# Mutating a minibinder against a helical HEPN domain

How should a small protein grip a surface where greasy and charged side chains lie side by side? Covering nonpolar groups is generally favorable, but burying a polar group strips away its water, a cost that a well-placed partner must repay. The target here, a SAV-6107-like HEPN domain-containing protein from Nocardiopsis, poses this problem with helices bearing tryptophans, valines, arginines and acidic residues.

All structures and outcomes below are predicted rather than measured, and may not reflect real binding.

Target sequence: MTAHHARPERPGRHAQLADMEDQLAGTLRTLVRAFAAHGIHLGAPEARSDVDVFRWQALVWRAADKVAEAHTADGRWWVTVVLQAAAREWVSAATQYTAYSRSGAPWCVRDFAAHAGQVGVMLGRWEARVGPTPEYVV

Starting minibinder, 89 residues: DRRRRRLNALIREFRRLMRAAEEAAEEDRDARRRFRLYNDMRRVFNRILDHADEIPPDEELNKELREAVNKYFRMVRRMRRRRFEELQR

Predicted structure:
């Protein structure tokens, strides 16, 4: 039988999904700000509990493609690399969240953590090189 | 210089892992090996970026690094699309 026979009253699985959702929503908001700082506007996620993970995966993935195109010859190519990596790892984390939601497989949690961790590392590198606020730089 | 040699070595290792990951994806039989390869690539990628702030302007090296990184993202996009389609079913 499938792992989808997990009972609805399993607090660990529900709590785990809620934690994954919180991480995805929080990092998505930072990603959106980071892309906006570089002229790529994705809009704001409206509600945490209603983030359309499918729709945002497509938007984030395309934003990564756009930043790659915009900065191919720029001396600031590190920003391009960091934003691409963050965005693509976010999509990978979202995929593991979806897989965990459907299967309950514990390796999806481990794989999610690896991807979500890399998003954090890349956004930290972006912050260190460019800053978190799209402010005037002299 | 030592920093340039180290970075070149990291780029070579990165390309080697990329080739191994492409081969593993074509076989599509060892999910644990594919995950290990992606983790190793991620580790090497992070080390490359650790040296990035201290790389002198070097047109040739920067071009090689950009090409390797761009190929990596294209590979990730292809492999990610395949898994995304599997989950849609």
């Amino acid at each position: 039988m499938t792992a989808h026979h997990a009972r609805p009253e399993r607090p660990g699985r529900h709590a785990q999904l809620a934690d994954m959702e919180d991480q995805l929503a929080g990092t998505l908001r930072t990603l959106v700000r980071a892309f906006a700082a570089h002229g790529i506007h994705l809009g704001a996620p409206e509600a945490r509990s209603d983030v359309d993970v499918f729709r945002w995966q497509a938007l984030v993935w395309r934003a990564a493609d756009k930043v790659a195109e915009a900065h191919t010859a720029d001396g600031r190519w590190w920003v391009t690399v960091v934003l691409q990596a963050a965005a693509r790892e976010w999509v990978s984390a979202a995929t593991q969240y979806t897989a965990y939601s459907r299967s309950g497989a514990p390796w999806c949690v481990r794989d999610f953590a690896a991807h979500a961790g890399q998003v954090g590392v890349m956004l930290g590198r972006w912050e260190a090189r460019v800053g978190p606020t799209p402010e005037y730089v002299v | 210089d030592r920093r340039r040699r180290r970075l070149n070595a990291l780029i070579r290792e990165f390309r080697r892992l990329m080739r191994a990951a492409e081969e593993a994806a074509e076989e599509d039989r060892d999910a644990r090996r594919r995950f290990r390869l992606y983790n190793d690539m991620r580790r090497v990628f992070n080390r490359i970026l650790d040296h990035a702030d201290e790389i002198p302007p070097d047109e040739e090296l920067n071009k090689e690094l950009r090409e390797a990184v761009n190929k990596y993202f294209r590979m990730v996009r292809r492999m990610r699309r395949r898994r995304f389609e599997e989950l849609q079913r």

Each round mutates the best design so far, called the incumbent, and is compared with it. Mutated residues always belong to the binder, and the partners they touch belong to the target.

## Round 1: Asn46 to Glu, Asp53 to Tyr, Phe84 to Ala

On the binder's second helix, Asn46 hydrogen-bonds to target Gln118 and, through its backbone, Arg125, while Asp53 forms a salt bridge with Arg129. Phe84, on the third helix, rests against target Phe54.

The binder bearing these mutations is predicted to engage the target far less tightly than the incumbent does. No reliable bound arrangement emerges, so contacts cannot explain the loss.

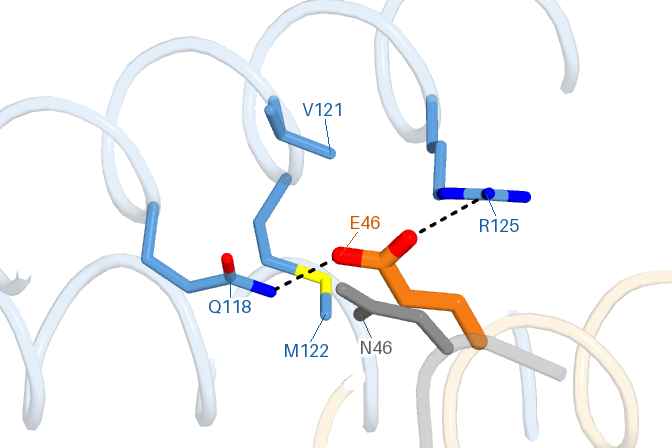
Asn46 to Glu, with the old side chain gray, the new one orange, and target Gln118, Val121, Met122 and Arg125 blue. Here and below, any dashes link polar atoms that lie close in one sampled model; the text counts only contacts that most of the models share.

## Round 2: Phe73 to Arg, Phe84 to Tyr

In the third helix, Phe73 lies against target Ala85 and Arg88, and Phe84 against Phe54.

In this variant, the modelled association is weaker than in the incumbent. Tyr84 only grazes Arg102. Arg73 loses Ala85 and brings its positive charge close to Arg88, so repulsion is a plausible contributor.

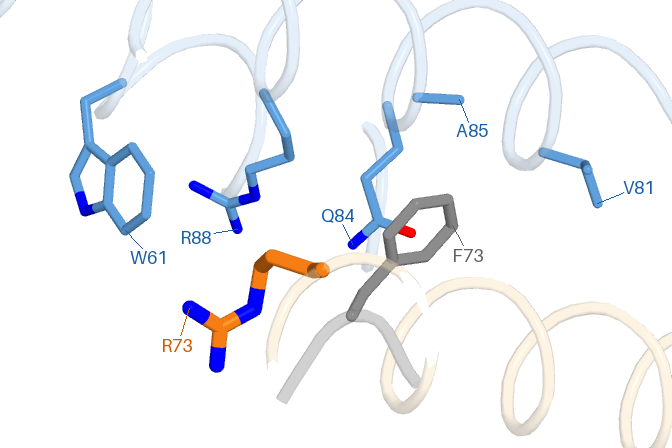
Phe73 to Arg, with target Ala85 and Arg88.

## Round 3: Arg32 to Met, Ala52 to Val, Leu65 to Asn, Arg66 to Leu

Arg32 sits near the like-charged target Arg110. Ala52 touches Trp78, Leu65 touches Trp77 and Trp78, and Arg66 has no consistent partner.

The result is expected to be a far looser binder than the incumbent. It cannot be placed dependably on the target, though putting polar asparagine beside the tryptophans is one suspect.

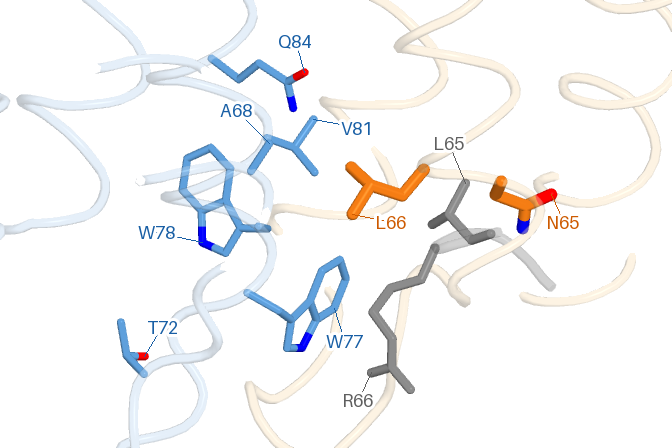
Arg66 to Leu and Leu65 to Asn, with target Trp77, Trp78 and Val81.

## Round 4: Arg74 to His, Arg80 to Thr, Phe84 to Leu

Along the third helix, Arg74 makes no lasting contact, Arg80 hydrogen-bonds to target Thr95, and Phe84 meets Phe54.

These mutations are predicted to strengthen binding, and all are carried forward. Thr80 nestles against Trp61 and Val91 and hydrogen-bonds to Ser92, while Leu84 makes only glancing contacts and His74 no steady ones. Binder Tyr72 gains a hydrogen bond to Glu89. The smaller side chains may let the helix seat better.

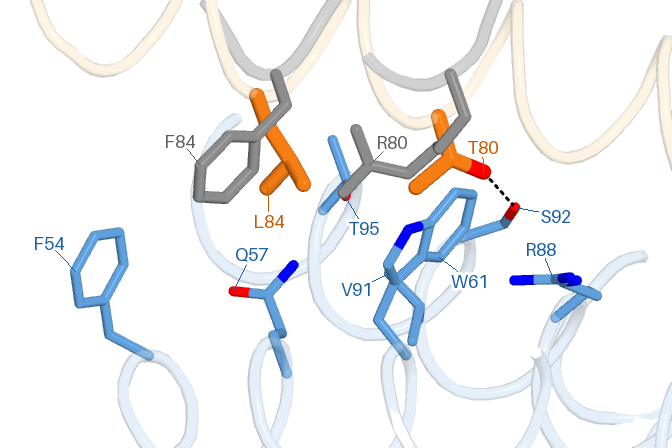
Arg80 to Thr and Phe84 to Leu, with target Phe54, Trp61, Val91, Ser92 and Thr95.

## Round 5: Leu49 to Gly, Leu65 to Val, Tyr72 to Phe, Leu87 to Val

Leu49 contacts target Trp78, Met122 and Arg125, and Leu65 meets Trp77 and Trp78. Tyr72 bonds to Glu89, while Leu87 covers Thr98, Ala99 and Arg102.

In the prediction, these changes render the binder less sticky toward the target. The binder shifts, Gly49 hardly makes contact, and Phe72 loses the hydrogen bond, although both valines still touch the target. Removing the side chain at 49 probably costs both packing and helix stability.

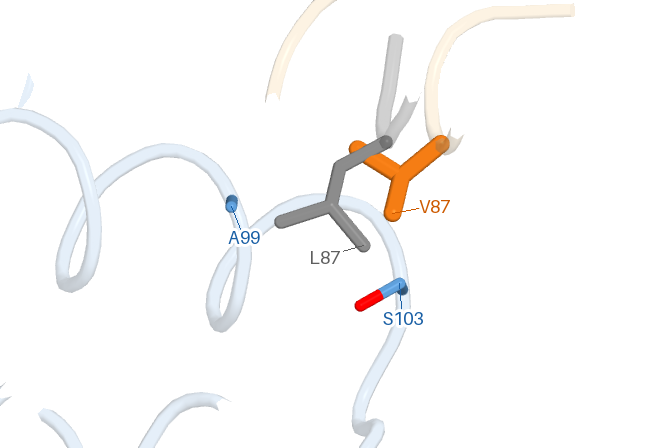
Leu87 to Val, with target Ala99 and Ser103 and the old binder laid onto the new pose.

## Round 6: Pro57 to Tyr, Thr80 to Gln

Pro57, in the loop between the contacting helices, has no regular partner. Thr80 touches target Trp61, Val91 and Ser92.

The binder bearing this pair is predicted to engage the target more tightly than the incumbent does, and replaces it. In a shifted pose, Tyr57 lies against target Ala73 and Trp77. Gln80 touches Thr95 and hydrogen-bonds to His115 and the backbone of Ser92. The added ring, the longer polar reach of glutamine, or both could be responsible.

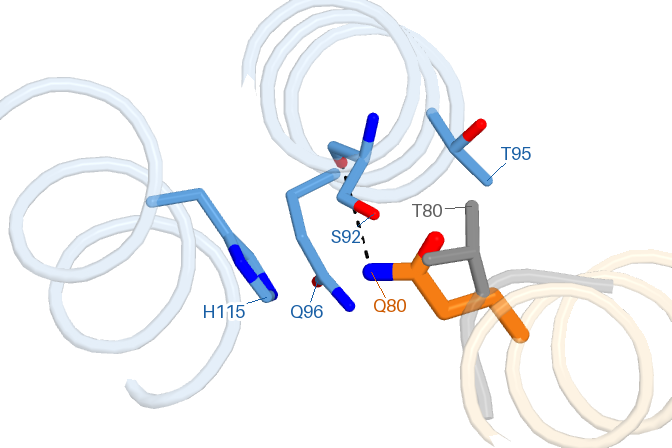
Thr80 to Gln, with target Ser92, Thr95 and His115 and the old binder laid onto the new pose.

## Round 7: Asp50 to Gln, Gln80 to Leu, Gln88 to Val

Asp50 forms a salt bridge with target Arg125, Gln80 links Ser92 and His115, and Gln88 leans on Arg102.

In this variant, the computed association is weaker than in the incumbent. Val88 retains Arg102, but Gln50 merely brushes Arg125, and Leu80 meets Ser92 and Thr95 without hydrogen bonds. Packing alone apparently cannot replace these polar links.

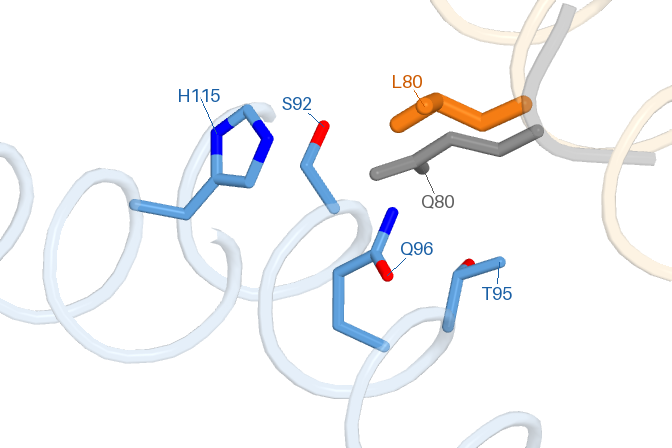
Gln80 to Leu, with target Ser92, Thr95 and His115.

## Round 8: Leu49 to Met, Asp53 to Pro, Phe73 to Tyr, Arg83 to Phe

Leu49 now touches target Val82, Met122 and Arg125, and Phe73 covers Ala85, Arg88 and Glu89. Asp53 pairs with Arg129, while Arg83 pairs with Asp111 and touches Trp107.

The result is expected to be a tighter binder and becomes the incumbent. Met49 and Pro53 both reach Trp78, Tyr73 adds a hydrogen bond to Glu89, and Phe83 fits against Ala99, Trp107 and Cys108. Together these gains seem to outweigh the lost salt bridges, though no single mutation can take the credit.

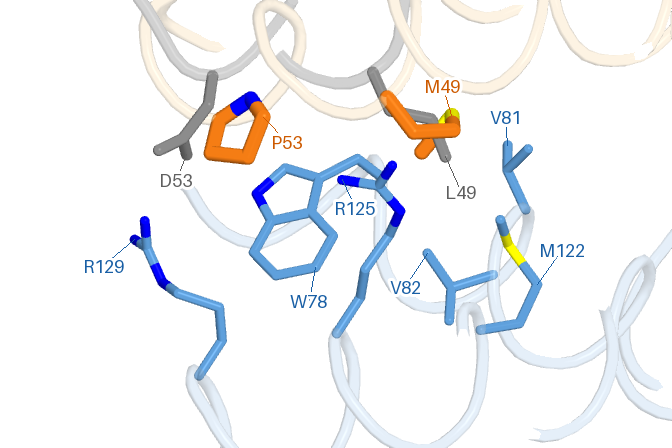
Leu49 to Met and Asp53 to Pro, with target Trp78, Val81, Arg125 and Arg129.

## Round 9: Phe35 to Tyr, Tyr73 to Ala

Phe35, in the second helix, rests on target Arg110 and Asp111. Tyr73 spans Ala85, Arg88 and Glu89.

These mutations are predicted to weaken binding. Tyr35 keeps only Arg110, and Ala73 touches Trp61 and Arg88 but gives up Ala85 and Glu89. Binder Arg42 forms a salt bridge with Glu89, apparently too little to offset the losses.

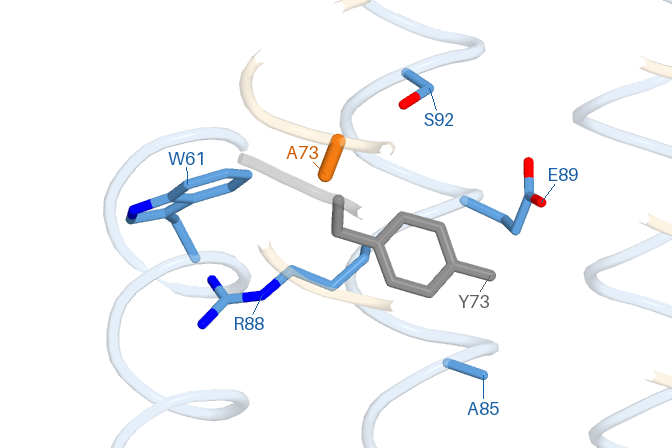
Tyr73 to Ala, with target Trp61, Ala85, Arg88 and Glu89.

## Round 10: Tyr57 to Lys, Tyr72 to Arg, Tyr73 to Phe, Gln80 to Met

Tyr57 lies on target Trp77, and Tyr72 now only skims Glu89. Tyr73 hydrogen-bonds to Glu89, and Gln80 to Ser92 and His115.

As modelled, this set renders the binder far less sticky. Arg72 gains a salt bridge with Glu89, but Lys57 lets go of Trp77, and neither Phe73 nor Met80 preserves its predecessor's hydrogen bonding. The losses probably add up.

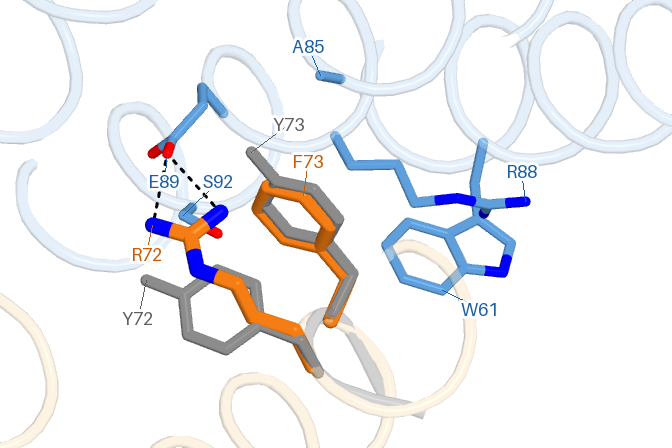
Tyr73 to Phe and Tyr72 to Arg, with target Ala85, Arg88 and Glu89.

## Round 11: Arg36 to Glu, Arg77 to His, Leu84 to Met

Arg36 has no stable partner. Arg77 lies along target Trp61 and hydrogen-bonds to Thr95, while Leu84 contacts Thr95, Thr98 and Ala99.

The binder bearing these mutations is predicted to engage the target about as tightly as the incumbent, which stays. Glu36 remains unengaged, His77 keeps only Trp61, and Met84 adds Arg102. The bond to Thr95 seems either dispensable or compensated.

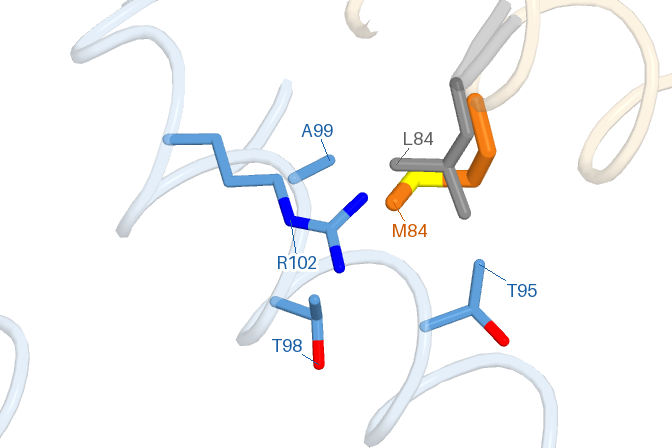
Leu84 to Met, with target Thr95, Thr98, Ala99 and Arg102.

## Round 12: Phe35 to Tyr, Arg42 to Lys, Phe45 to Tyr, Asn70 to Asp

Phe35 meets target Arg110 and Asp111, Arg42 meets Gln118, and Asn70 grazes Gln84 and Arg88. Phe45 occupies a nonpolar patch formed by Val81, Ala85 and Met122.

In this variant, the modelled association is far weaker than in the incumbent. Tyr35 loses Arg110, Lys42 keeps Gln118, and Tyr45 loses Val81. Asp70 pairs with Arg88 but approaches target Asp65. A hydroxyl in a greasy patch and repulsion between acids are both plausible costs.

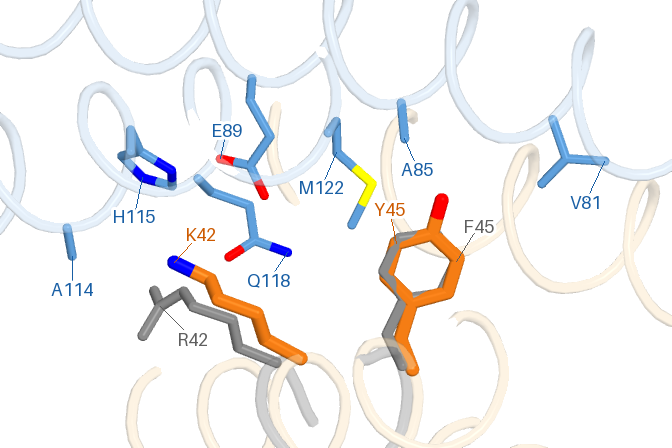
Phe45 to Tyr and Arg42 to Lys, with target Val81, Ala85, Gln118 and Met122.

## Round 13: Arg66 to Glu, Leu87 to Asn

Toward opposite ends of the third helix, Arg66 hydrogen-bonds to the backbone of target Ala68 and Ala70, and Leu87 touches Ala99 and Ser103.

The result is expected to be a looser binder than the incumbent. Glu66 turns to Val81 and hydrogen-bonds to Gln84, while Asn87 disengages. Lost leucine packing or the charge reversal may be to blame.

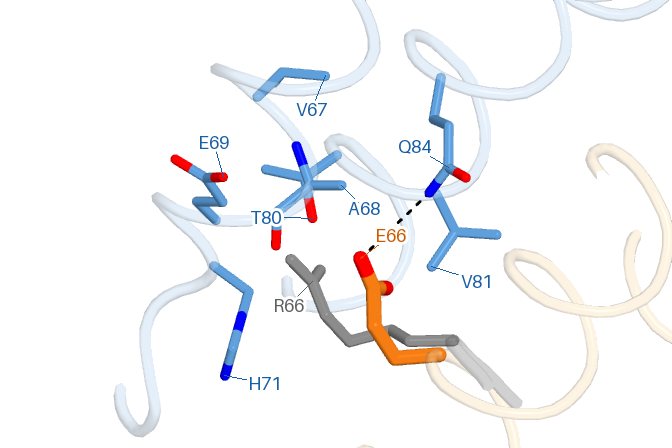
Arg66 to Glu, with target Ala68, Val81 and Gln84.

## Round 14: Phe35 to Ala, Phe45 to Asn, Arg77 to His

Phe35 covers target Arg110 and Asp111, Phe45 fills its nonpolar patch, and Arg77 contacts Trp61 and Thr95.

These mutations are predicted to weaken binding. Ala35 falls out of contact, Asn45 scarcely reaches Met122, and His77 retains Trp61. Since His77 is tolerated in round 11, the missing phenyl rings are the likelier cause.

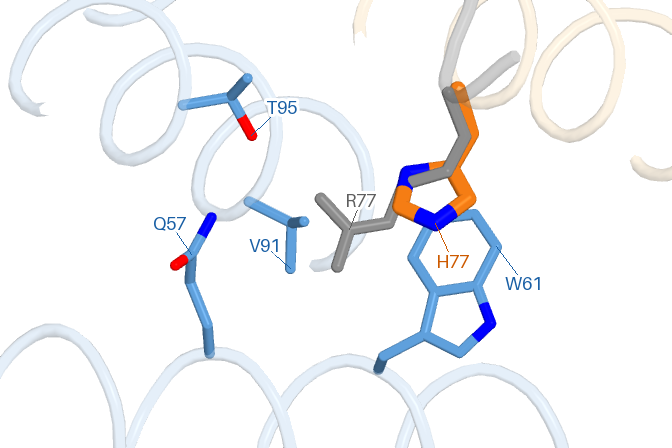
Arg77 to His, with target Trp61 and Thr95.

## Round 15: Arg66 to Val, Val69 to Met

Arg66 holds the target backbone at Ala68 and Ala70, while Val69 lightly touches Val81 and Gln84.

In the prediction, this pair leaves the binder about as sticky as before, and the incumbent stays. Val66 makes only faint contacts, whereas Met69 settles onto Val81, Gln84 and Ala85. Either the new packing offsets the lost hydrogen bonds, or neither matters much.

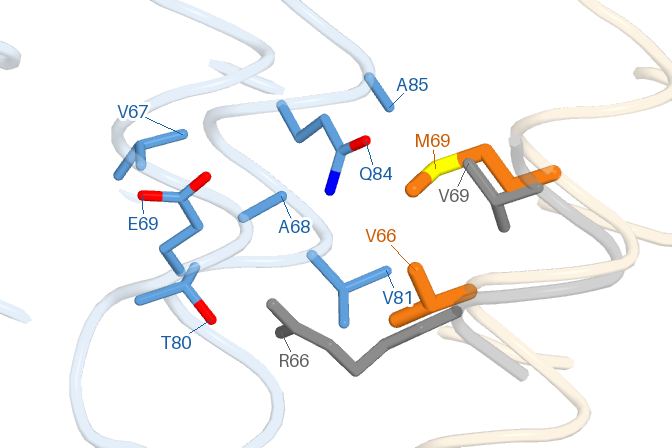
Arg66 to Val and Val69 to Met, with target Ala68, Val81, Gln84 and Ala85.

## Round 16: Phe45 to Val, Tyr72 to Arg, Arg77 to Tyr

Phe45 sits on target Val81, Ala85 and Met122, Tyr72 skims Glu89, and Arg77 meets Trp61 and Thr95.

The binder bearing these mutations is predicted to engage the target far less tightly than the incumbent does. Arg72 pairs with Glu89 and Tyr77 rests on Trp61 and Val91, but Val45 only brushes Met122. Valine is nonpolar, yet probably too short for this patch.

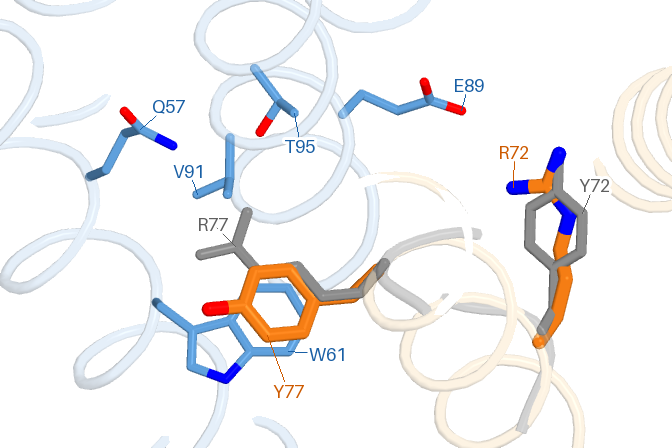
Arg77 to Tyr and Tyr72 to Arg, with target Trp61, Glu89 and Val91.

## Round 17: Phe45 to Asn, Ala52 to Pro, Arg66 to Lys

Phe45 covers the same patch, Ala52 touches target Trp77 and Trp78, and Arg66 bonds to Ala68 and Ala70.

In this variant, the computed association is far weaker than in the incumbent. Lys66 preserves the backbone bonds, but Asn45 has no lasting contact and Pro52 just grazes Arg129. Proline may distort the helix here, compounding the loss of the ring.

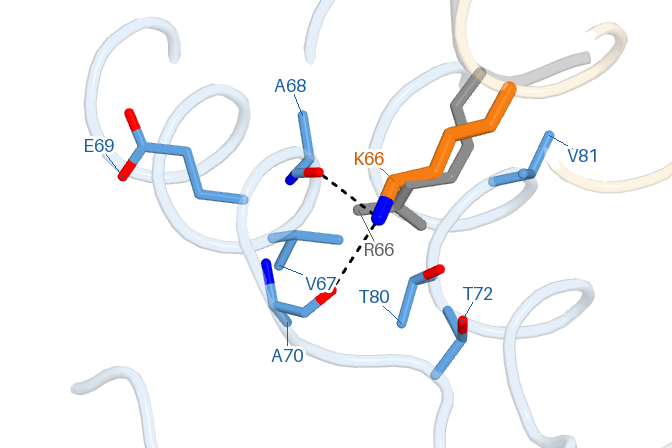
Arg66 to Lys, with target Ala68 and Ala70.

## Round 18: Asn46 to Arg, Arg77 to Leu

Asn46 hydrogen-bonds to target Gln118 and Arg125. Arg77 lies on Trp61 and bonds to Thr95.

The result is expected to be a far looser binder than the incumbent. Leu77 touches both partners without a hydrogen bond. Arg46 keeps Gln118 but loses Arg125, and binder Met49 parts from Trp78 and Arg125. A long, positive side chain at 46 may unsettle its neighborhood.

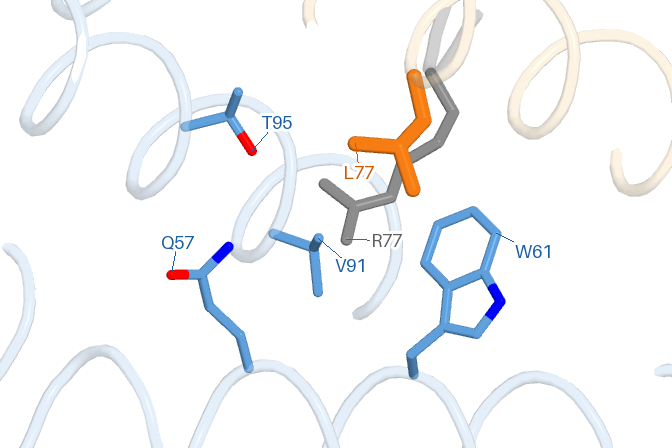
Arg77 to Leu, with target Trp61 and Thr95.

## The resulting design

The best design comes from round 8 and is predicted to bind far better than the starting one, with a confidently modelled interface. It carries Leu49 to Met, Asp53 to Pro, Pro57 to Tyr, Phe73 to Tyr, Arg74 to His, Arg80 to Gln, Arg83 to Phe and Phe84 to Leu.

Final sequence: DRRRRRLNALIREFRRLMRAAEEAAEEDRDARRRFRLYNDMRRVFNRIMDHAPEIPYDEELNKELREAVNKYYHMVRRMQRRFLEELQR

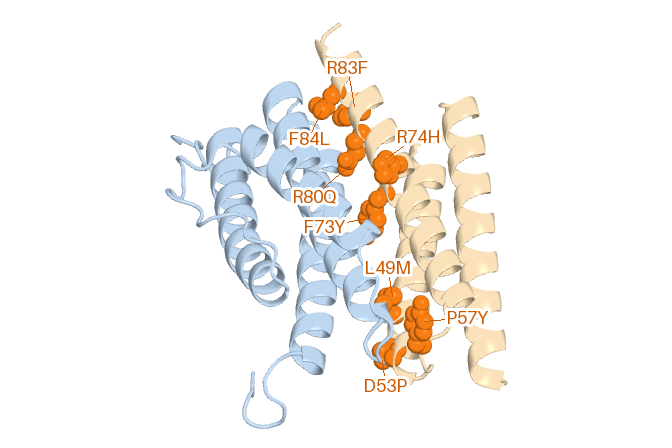
The whole final complex, with the target pale blue, the binder pale orange, and side chains that differ from the start as orange spheres.

## What this target wants

Because the mutations come in groups, each positional preference is an inference. The predictions favor broad nonpolar coverage: binder Phe45 on target Val81, Ala85 and Met122; binder Met49, Ala52, Pro53, Tyr57 and Leu65 around target Trp77 and Trp78; and binder Phe83, Leu84 and Leu87 around target Ala99.

They also favor specific polar links, from binder Asn46 to Gln118, Asp50 to Arg125, Tyr73 to Glu89, and Gln80 to Ser92 and His115. In the combinations tried, the binder tolerates histidine at 77 with methionine at 84, and valine at 66 with methionine at 69.

The predictions disfavor binders with a smaller or more polar residue at 45, a charge at 46, glycine at 49, arginine at 73 beside target Arg88, or a nonpolar residue at 80. A new salt bridge appears to be a poor trade when it comes with the loss of existing packing and hydrogen bonds.